# Side-chain edits in an antibody Fv modelled against 3-oxoacyl-[acyl-carrier-protein] reductase

The target is 3-oxoacyl-[acyl-carrier-protein] reductase from Moniliophthora roreri.

Target sequence: MSESGIALVTGAGQGIGRAIAIQLARDGFDVALNDIPLNSDKLNAVCEEVKSIGRKSAMFLGDVSAEEDVKAMVEGVVKEWGELNVMVANAGIAKYAPITESTPPTLPLFYLPRR

Starting Fv, numbered sequentially along each chain: VH: EVQLVESGGGLVQPGGSLRLSCATSGYSFSRQTIHWVRQAPGKGLEWVASIDVGKGTTNYNQRFKGRFTISLDKSKRTAYLQMNSLRAEDTAVYYCASDSFFVITYWGQGTLVTVSS VL: DIQMTQSPSSLSASVGDRVTITCRASQSLSSSRGNAVHWYQQKPGKAPKVLISYVHALASGVPSRFSGSGSGTDFTLTISSLQPEDFATYYCQHSYNGVSTFGQGTKVEIK

Structure prediction before any mutation:
């Protein structure tokens, strides 16, 4: 049971995405992690770090370069975890709101530029 | 969701030829790679060939040394496996399968090919 | 070409047991190649179903009792607490540059 809700971080295997995923876990979120399949090992390391903090985590591999792919990723997280409260679009520059009505609006949705 | 349906299996004599079909339905056809994977009775899975729908790139298991050819008809959303110079050891259930996003995820029901005198 | 060798070829286990299946590549995989090892489950008379992609990632709908690990030449599928629906044959698979190879399979049977 998450204390703060469920977050999805794209591009989470390294860099700013990793740092955000870890901080969200420290803030009490269960954290769904996305990166491209080439980064599966790095993403798994982040997944284990989130778990070591005491939060749930899982990997959702995929390339989220298009809006259609982002929607599919979000739908997958909601299907597996029941809700999604925060989305950090670290893999690219995009403005977007949660697509599920089950997501409580307790925290701001925000985006990060792609490096 | 993607669905795949194989057809064209049956009994054929050694040295003969057979063409299998794999009809696909669902969205994102152009982003798929279609695979043929076979399984002899009581045995494991053996990858046969693949075709990238978008680029047309083909790959083959070298064990078959050009006896098998994969092809695609985009207008019919159908992949084919042409099998020539068939041998008894080619007897198997042949699956077509699709990967989207790098992993074989959707599988057909399989079609049986029996090579026997 | 790379060969994938599974061990054991079969095992007997009871509900609740922890089960470990290994898959060994015939040569050490580079870092780019080590990412493309996948695991499949197949029940009699049915097509295979993907369980784990890229060593670690659970496919949609796969229970968390399944997990994957490994690197280099050695890769492992673990079932932490075996359930009745888990009695099946399991395959590892490696792919690189559009070419694919399956392990020979591991049959998990009820004790």
């Amino acid at each position: 049971m998450s204390e703060s809700g469920i977050a999805l971080v794209t591009g989470a295997g390294q860099g700013i995405g990793r740092a955000i995923a870890i901080q969200l876990a420290r803030d009490g979120f269960d954290v769904a992690l996305n990166d491209i399949p080439l980064n599966s090992d790095k993403l798994n390391a982040v997944c284990e770090e989130v778990k070591s903090i005491g939060r749930k985590s899982a990997m959702f591999l995929g390339d989220v370069s298009a809006e259609e792919d982002v929607k599919a990723m979000v739908e997958g997280v909601v299907k597996e975890w029941g809700e999604l409260n925060v989305m950090v679009a670290n893999a690219g520059i995009a403005k977007y709101a949660p697509i599920t009505e089950s997501t409580p609006p307790t925290l701001p949705l925000f985006y990060l530029p792609r490096r | 969701e993607v669905q795949l349906v194989e057809s064209g299996g049956g009994l054929v004599q050694p040295g003969g030829s057979l063409r299998l079909s794999c009809a696909t339905s669902g969205y994102s056809f152009s982003r798929q790679t279609i695979h043929w994977v076979r399984q002899a009775p009581g045995k494991g899975l053996e990858w046969v060939a693949s075709i990238d729908v978008g680029k047309g790139t083909t790959n083959y298991n070298q064990r078959f040394k050009g006896r098998f050819t994969i092809s695609l008809d985009k207008s019919k959303r159908t992949a084919y496996l042409q099998m020539n110079s068939l041998r008894a050891e080619d007897t198997a259930v042949y699956y077509c399968a699709s990967d989207s996003f790098f992993v074989i995820t959707y599988w057909g029901q399989g079609t049986l090919v029996t090579v026997s005198s | 070409d790379i060969q994938m060798t599974q061990s054991p070829s079969s095992l007997s286990a009871s509900v609740g047991d922890r089960v470990t299946i290994t898959c060994r590549a015939s040569q050490s995989l580079s870092s780019s190649r080590g990412n493309a090892v996948h695991w499949y489950q197949q029940k009699p008379g049915k097509a295979p179903k993907v369980l784990i992609s890229y060593v670690h990632a659970l496919a949609s709908g796969v229970p968390s009792r399944f997990s994957g690990s490994g690197s280099g030449t050695d890769f492992t599928l673990t079932i932490s607490s075996l359930q009745p629906e888990d009695f099946a044959t399991y395959y590892c698979q490696h792919s690189y540059n559009g070419v694919s190879t399956f392990g020979q399979g591991t049959k998990v049977e009820i004790k």

All structures and binding outcomes here are predictions from modelled interfaces, not measurements.

## Step 1: heavy S28T + heavy V103R + light H56W

Heavy Ser28 (CDR-H1) grazes target Glu68, and heavy Val103 (CDR-H3) has no steady contact. Light His56 (CDR-L2) hydrogen-bonds to target Asp41 and lies against Asn44 and Met59. Together, the edits raise predicted affinity, and the variant becomes the incumbent, the best design so far.

Trp56 covers the target's helical Ser40, Asp41 and Asn44, while Thr28 and Arg103 only brush target Ala72 and Met59, respectively. The pose shifts: heavy Phe102 meets target Ala72 and Met73, and heavy Glu1 pairs with Lys79, although light Tyr54, Ala57 and Ser60 each lose a contact. The new hydrophobic packing may explain the gain, but no single edit can be credited.

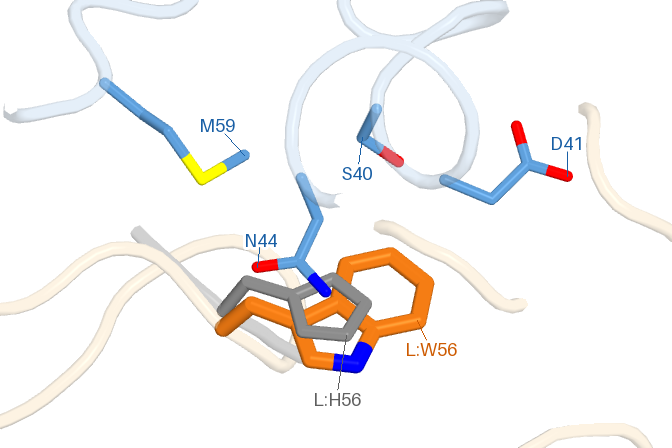
Light H56W beside target Ser40, Asp41, Asn44 and Met59, with the old side chain gray, the new one orange and the target's residues blue. Only one of the repeated predictions is pictured each time, with dashes for its possible hydrogen bonds; the discussion ignores those that don't recur across predictions.

## Step 2: heavy R31P + light N35T

Heavy Arg31 (CDR-H1) rests on target Glu68 and forms a salt bridge with Asp69. Light Asn35 (CDR-L1) hydrogen-bonds to target Ser40. This pair is predicted to weaken binding greatly, and the incumbent stays.

No reliable pose emerges. Proline cannot form the salt bridge, and threonine may be too short to reach Ser40, so either could be responsible.

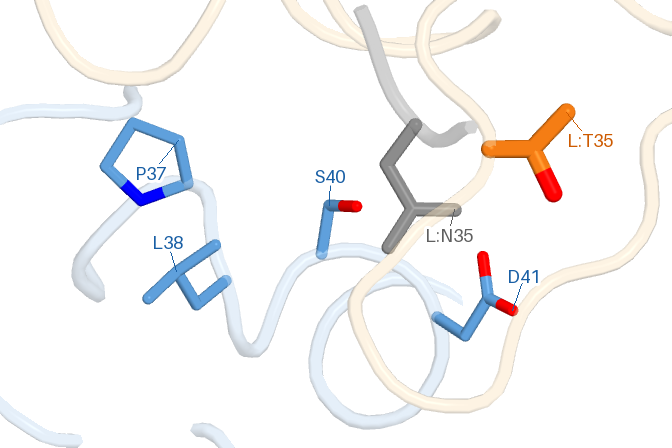
Light N35T near target Pro37, Leu38, Ser40 and Asp41.

## Step 3: heavy F101K

Heavy Phe101 (CDR-H3) lies against target Val64, Asp69 and Ala72. The computed verdict on this edit is beneficial, and it is carried forward.

Lys101 forms a salt bridge with Asp69. This helical carboxylate probably gains more from a positively charged partner than from an aromatic ring, which covers its charge without compensating it.

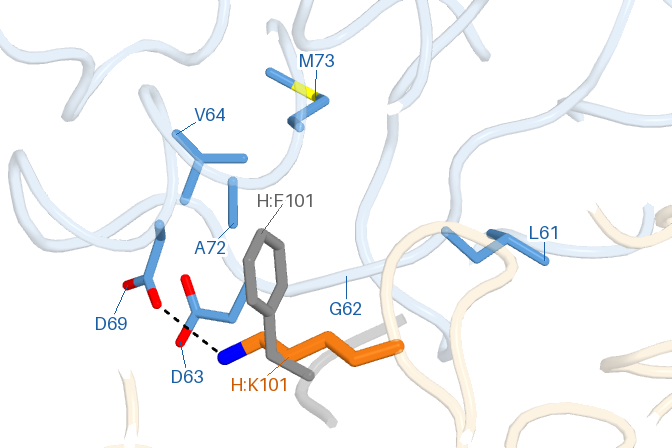
Heavy F101K among target Gly62, Asp63, Val64, Asp69 and Ala72.

## Step 4: light N35R

Light Asn35 holds its hydrogen bond to target Ser40. Bearing arginine here, the binder is expected to bind far less strongly, and the edit is dropped.

The model finds no dependable placement. Although target Asp41 is nearby, a long, charged side chain apparently cannot replace the compact amide.

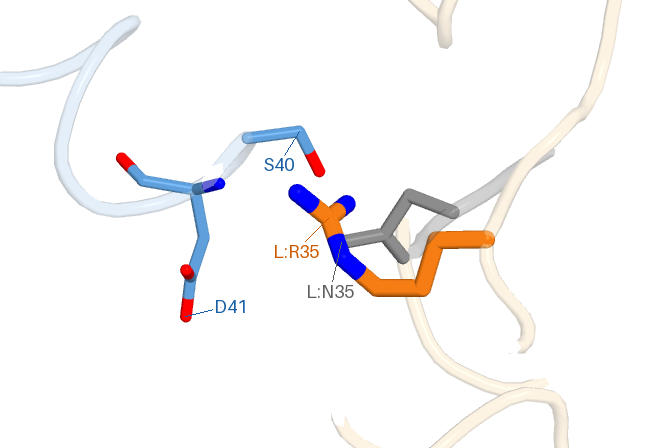
Light N35R, laid onto the earlier pose, near target Ser40 and Asp41.

## Step 5: heavy R31K + light S32K

Heavy Arg31 now hydrogen-bonds to target Ser65 as well as pairing with Asp69, and light Ser32 (CDR-L1) grazes target Leu38. Should these edits be adopted, the target is predicted to be held much more weakly, so the incumbent stands.

The pose is uncertain. Lysine keeps the charge at heavy 31 but lacks the branched guanidinium that may let arginine serve both partners. The light-chain edit could also contribute.

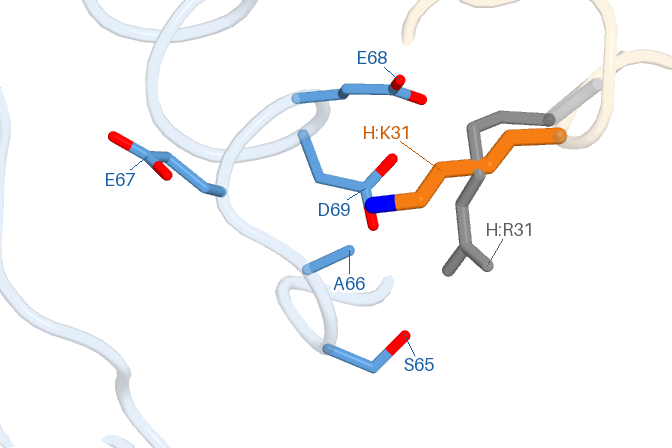
Heavy R31K, laid onto the earlier pose, near target Ser65, Glu68 and Asp69.

## Step 6: heavy I104F + light N35D

Heavy Ile104 (CDR-H3) makes no lasting target contact, while light Asn35 bonds to target Ser40. The pair lowers predicted affinity sharply and is discarded.

No trustworthy complex results. Aspartate matches asparagine in size but loses its hydrogen-bond donor and brings negative charge near target Asp41. Phenylalanine might separately distort CDR-H3.

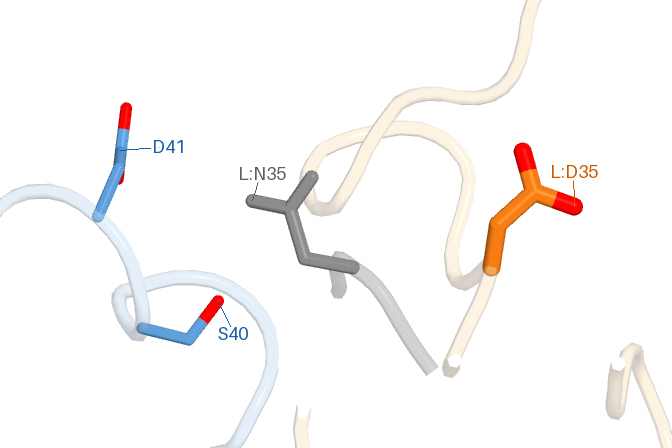
Light N35D, laid onto the earlier pose, near target Ser40 and Asp41.

## Step 7: heavy Q32K + heavy S100P

Neither heavy Gln32 (CDR-H1) nor heavy Ser100 (CDR-H3) touches the target consistently. These edits are predicted to strengthen binding, and both enter the incumbent.

The new residues make no steady contact either. However, heavy Lys101 gains a hydrogen bond to the backbone of target Asp63, and light Ser32 settles against Leu38, while heavy Glu1 loses its salt bridge. The benefit seems indirect: proline may stiffen CDR-H3, or lysine may complement the acidic surface from a distance.

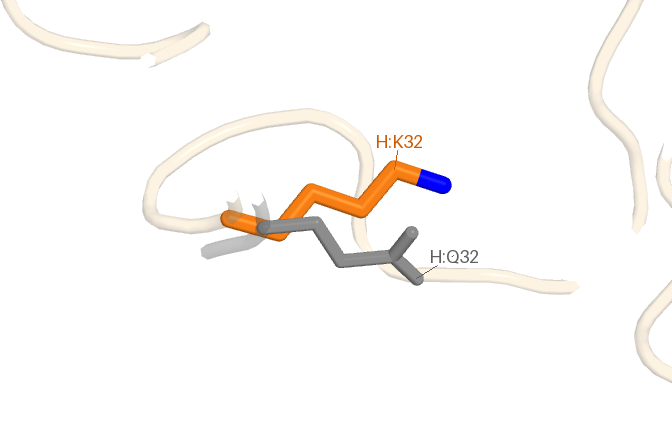
Heavy Q32K, with the old binder laid onto the new pose and no target residue close enough to draw.

## Step 8: heavy T28K + light V55T + light W56H

Heavy Thr28 and light Val55 (CDR-L2) lack steady contacts, and light Trp56 covers target Ser40, Asp41 and Asn44. The computed verdict is inconsequential, so the incumbent is retained.

Lys28 and Thr55 remain unengaged, while His56 recovers its hydrogen bond to Asp41 and its packing with Asn44 and Met59. Light Tyr54 regains a backbone hydrogen bond to target Ser40, but light Asn35 loses its bond there and light Ser32 leaves Leu38. These exchanges appear to cancel, suggesting that either ring can serve at light 56.

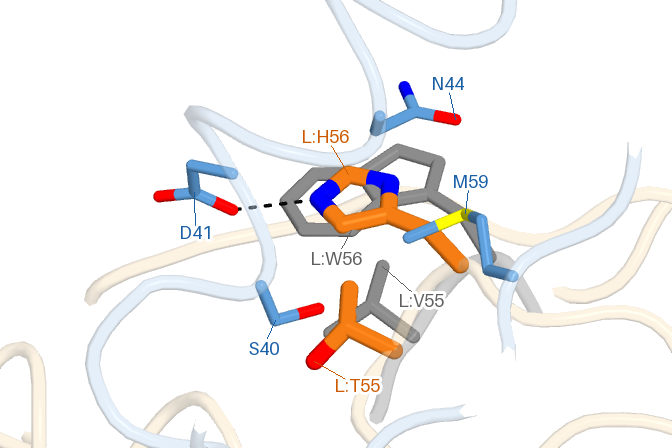
Light W56H + V55T near target Ser40, Asp41, Asn44 and Met59.

## Step 9: heavy R31K + light V99R

Heavy Arg31 lies against target Ser65 and hydrogen-bonds to it, whereas light Val99 (CDR-L3) has no regular partner. With these edits, modelled binding is far weaker, and neither is kept.

The placement is unresolved. A second large loss involving R31K, with a different companion, suggests that charge alone is insufficient at heavy 31, though the edit is not isolated.

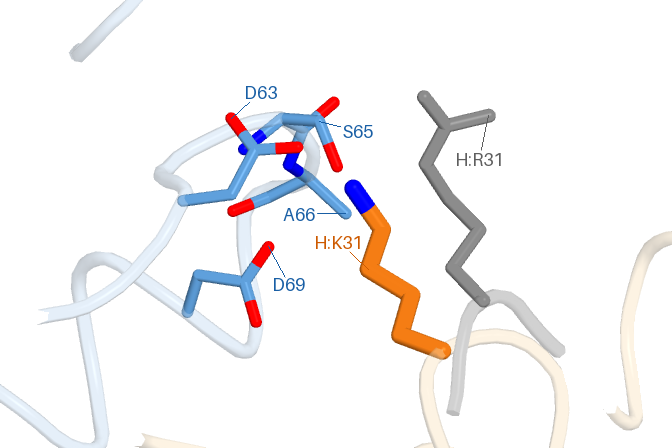
Heavy R31K, laid onto the earlier pose, near target Asp63, Ser65 and Asp69.

## Step 10: heavy F102W + heavy R103K + light Y54I

Heavy Phe102 nestles among target Phe60, Leu61, Gly62, Val64, Asp69, Ala72 and Met73, with a backbone-to-backbone hydrogen bond to Leu61. Heavy Arg103 lies along target Met59 and Phe60 and forms a salt bridge with Glu80. Light Tyr54 (CDR-L2) rests on target Pro37 and Leu61. With all three replaced, the target is expected to be held far more weakly, and the incumbent remains.

No convincing pose is found. Tryptophan may overfill the hollow between the target's loop and helix, lysine may pair less well with Glu80, and isoleucine lacks tyrosine's flat face. These effects cannot be separated.

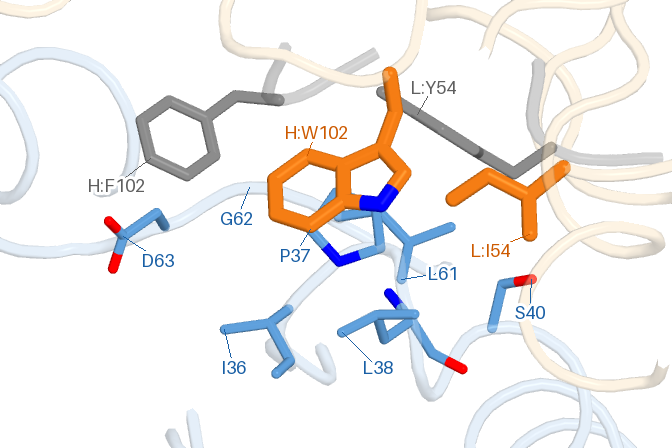
Heavy F102W + light Y54I, laid onto the earlier pose, near target Pro37, Leu61 and Gly62.

## Step 11: heavy F102Q + light W56E

Heavy Phe102 occupies its largely nonpolar hollow, and light Trp56 covers the target helix around Asp41. These edits cut predicted affinity severely and are set aside.

The complex is not reliably modelled. Glutamine would put a polar amide into a hydrophobic site, and glutamate would face the like charge of Asp41. Either could account for the loss.

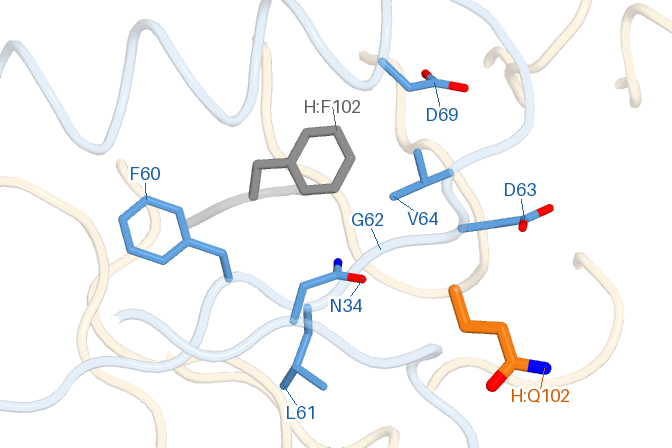
Heavy F102Q, laid onto the earlier pose, near target Phe60, Leu61, Val64 and Asp69.

## Step 12: heavy R103T + light A57P

Heavy Arg103 reaches past target Met59 and Phe60 to Glu80, and light Ala57 (CDR-L2) also touches Met59. The pair is predicted to weaken binding greatly, leaving the incumbent in place.

No pose can be trusted. Threonine has neither the reach nor the charge for the salt bridge, and proline may additionally strain CDR-L2.

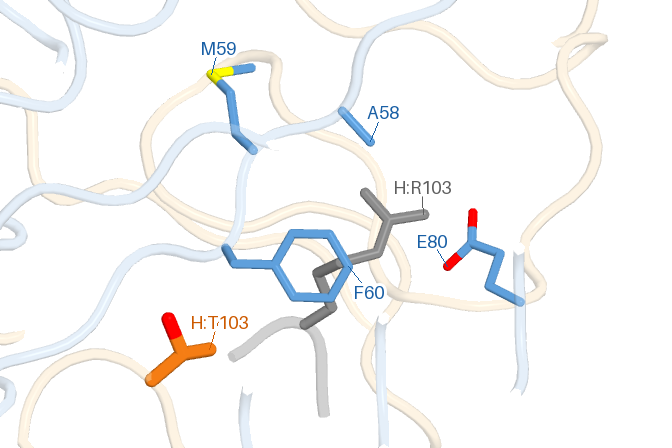
Heavy R103T, laid onto the earlier pose, near target Met59, Phe60 and Glu80.

## Step 13: heavy R103T + light S31G

Heavy Arg103 pairs with target Glu80, while light Ser31 (CDR-L1) has no steady contact. The computed verdict is strongly detrimental, and the variant is rejected.

Again the pose is uncertain. Removal of arginine, shared with the previous step, is the likelier cause, although glycine could loosen CDR-L1.

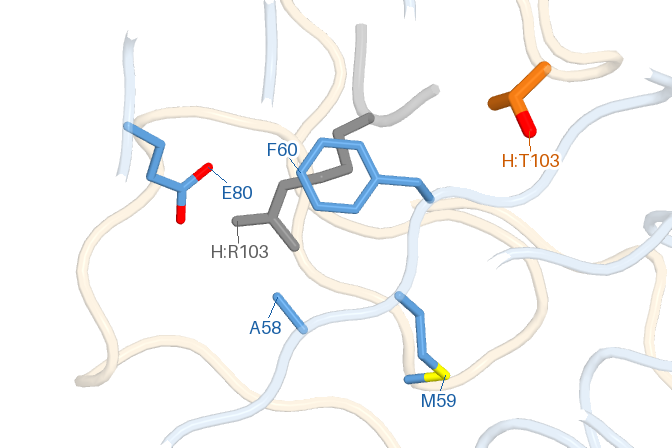
Heavy R103T, laid onto the earlier pose, beside target Ala58, Met59, Phe60 and Glu80.

## Step 14: heavy F102D + light S31G

Heavy Phe102 sits between the target's Phe60–Val64 loop segment and the Asp69 helix, and light Ser31 is unengaged. So edited, the binder is expected to bind much less strongly, and the incumbent is unchanged.

The model cannot place this variant with confidence. Aspartate would probably bury a negative charge near target Asp63 and Asp69 while giving up the ring's packing. The glycine's share is unknown.

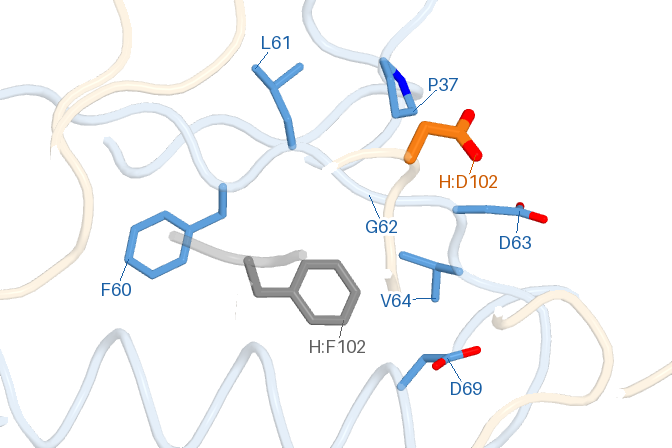
Heavy F102D, laid onto the earlier pose, near target Leu61, Asp63, Val64 and Asp69.

## Step 15: heavy F102R + light Y54L

Heavy Phe102 and light Tyr54 both touch target Leu61, and the tyrosine also covers Pro37. Should these edits be adopted, the predicted hold on the target is far weaker, so neither is retained.

No dependable pose appears. Despite the acidic neighbours, arginine probably fits the nonpolar hollow poorly, and leucine may not reproduce the stacking of a ring on proline.

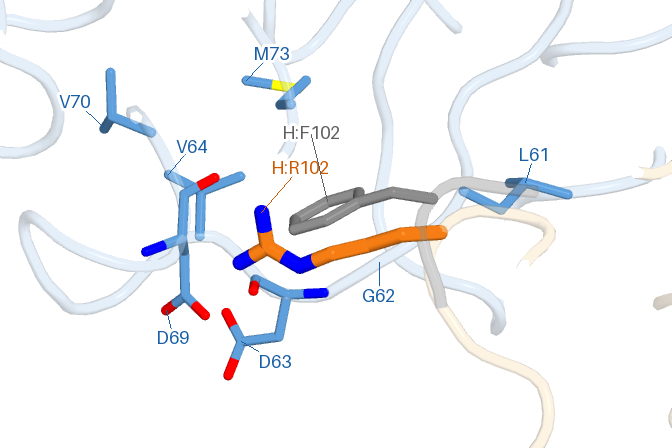
Heavy F102R, laid onto the earlier pose, near target Leu61, Val64, Asp69 and Met73.

## Step 16: heavy R103T + light W56Y

Heavy Arg103 contacts target Met59, Phe60 and Glu80, and light Trp56 contacts target Ser40, Asp41 and Asn44. The pair lowers predicted affinity steeply and is not kept.

The pose shifts. Tyr56 lies against Asp41, Asn44 and Met59, but Thr103 finds no steady partner. Heavy Phe102 exchanges target Phe60 for Pro37, and light Ala57 gains Leu61, while heavy Arg31 and Lys101 lose their hydrogen bonds to target Ser65 and Asp63. Arg103 may therefore help hold the heavy-chain loops in position, though the tyrosine could also drive the shift.

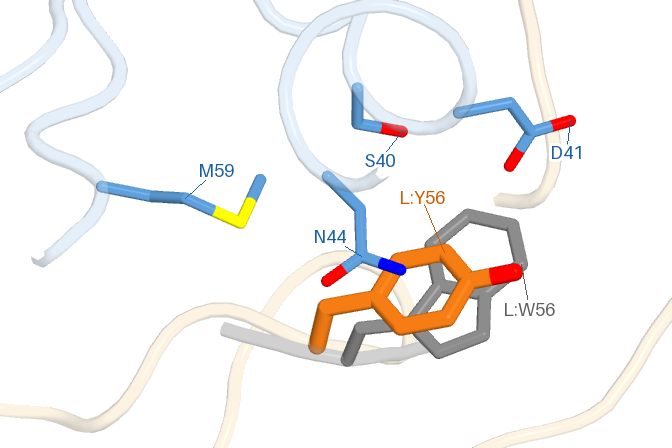
Light W56Y beside target Ser40, Asp41, Asn44 and Met59.

## Step 17: light S31D + light S32K

Light Ser31 has no steady contact, and light Ser32 rests on target Leu38. These edits are predicted to strengthen binding, and the variant becomes the incumbent.

Asp31 stays unengaged and Lys32 keeps the Leu38 contact, so the contacts do not explain the gain. Lysine's longer aliphatic stem may pack better, or its charge may suit nearby target Asp41. Its tolerance here points further to heavy R31K as the cause in step 5.

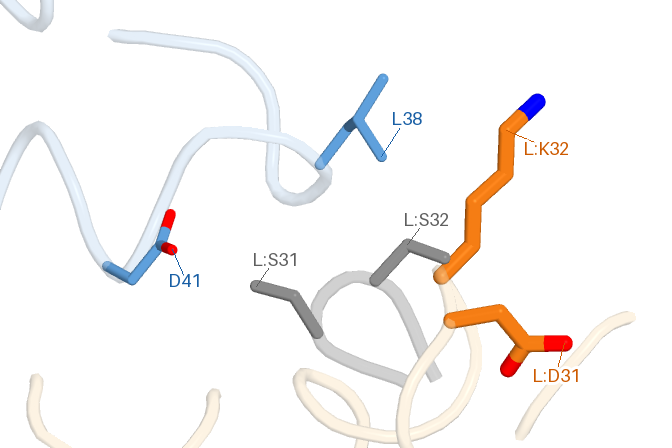
Light S32K + S31D near target Leu38 and Asp41.

## The best design and what the target favors

The step 17 variant is the best overall, with a confidently modelled interface and far stronger predicted binding than the start. It carries heavy S28T + Q32K + S100P + F101K + V103R and light S31D + S32K + H56W.

Final sequence: VH: EVQLVESGGGLVQPGGSLRLSCATSGYTFSRKTIHWVRQAPGKGLEWVASIDVGKGTTNYNQRFKGRFTISLDKSKRTAYLQMNSLRAEDTAVYYCASDPKFRITYWGQGTLVTVSS VL: DIQMTQSPSSLSASVGDRVTITCRASQSLSDKRGNAVHWYQQKPGKAPKVLISYVWALASGVPSRFSGSGSGTDFTLTISSLQPEDFATYYCQHSYNGVSTFGQGTKVEIK

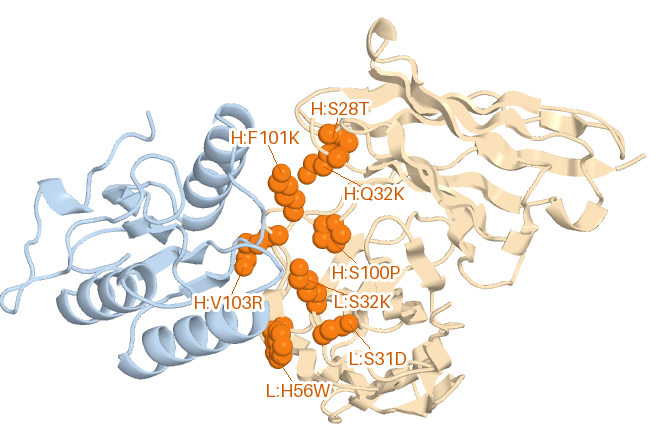
The final complex, with the target pale blue, the binder pale orange and the side chains that differ from the start as orange spheres.

The predictions favor a hydrophobic CDR-H3 anchor flanked by positive charges. Heavy Phe102 fills the hollow beside target Leu61, Val64 and Met73. Heavy Lys101 and Arg31 pair with target Asp69, and heavy Arg103 reaches Glu80. The lysine is the only beneficial edit tested alone.

On the light chain, the predictions favor a small neutral amide at 35, where asparagine bonds to target Ser40 and the backbone of Pro37 and Leu38. They also favor tyrosine at 54 against target Pro37 and Leu61, and tryptophan or histidine at 56 against the Asp41 helix. Light Lys32, Ala57 and Ser60 add contacts with target Leu38, Met59 and Glu80, respectively.

The predictions disfavor polar, charged or larger residues at heavy 102 and replacement of either interface arginine, even by lysine. They also disfavor aliphatic residues at light 54, glutamate at light 56, and threonine, aspartate or arginine at light 35. Only light N35R is isolated among these, so the other cautions are inferences from combined edits.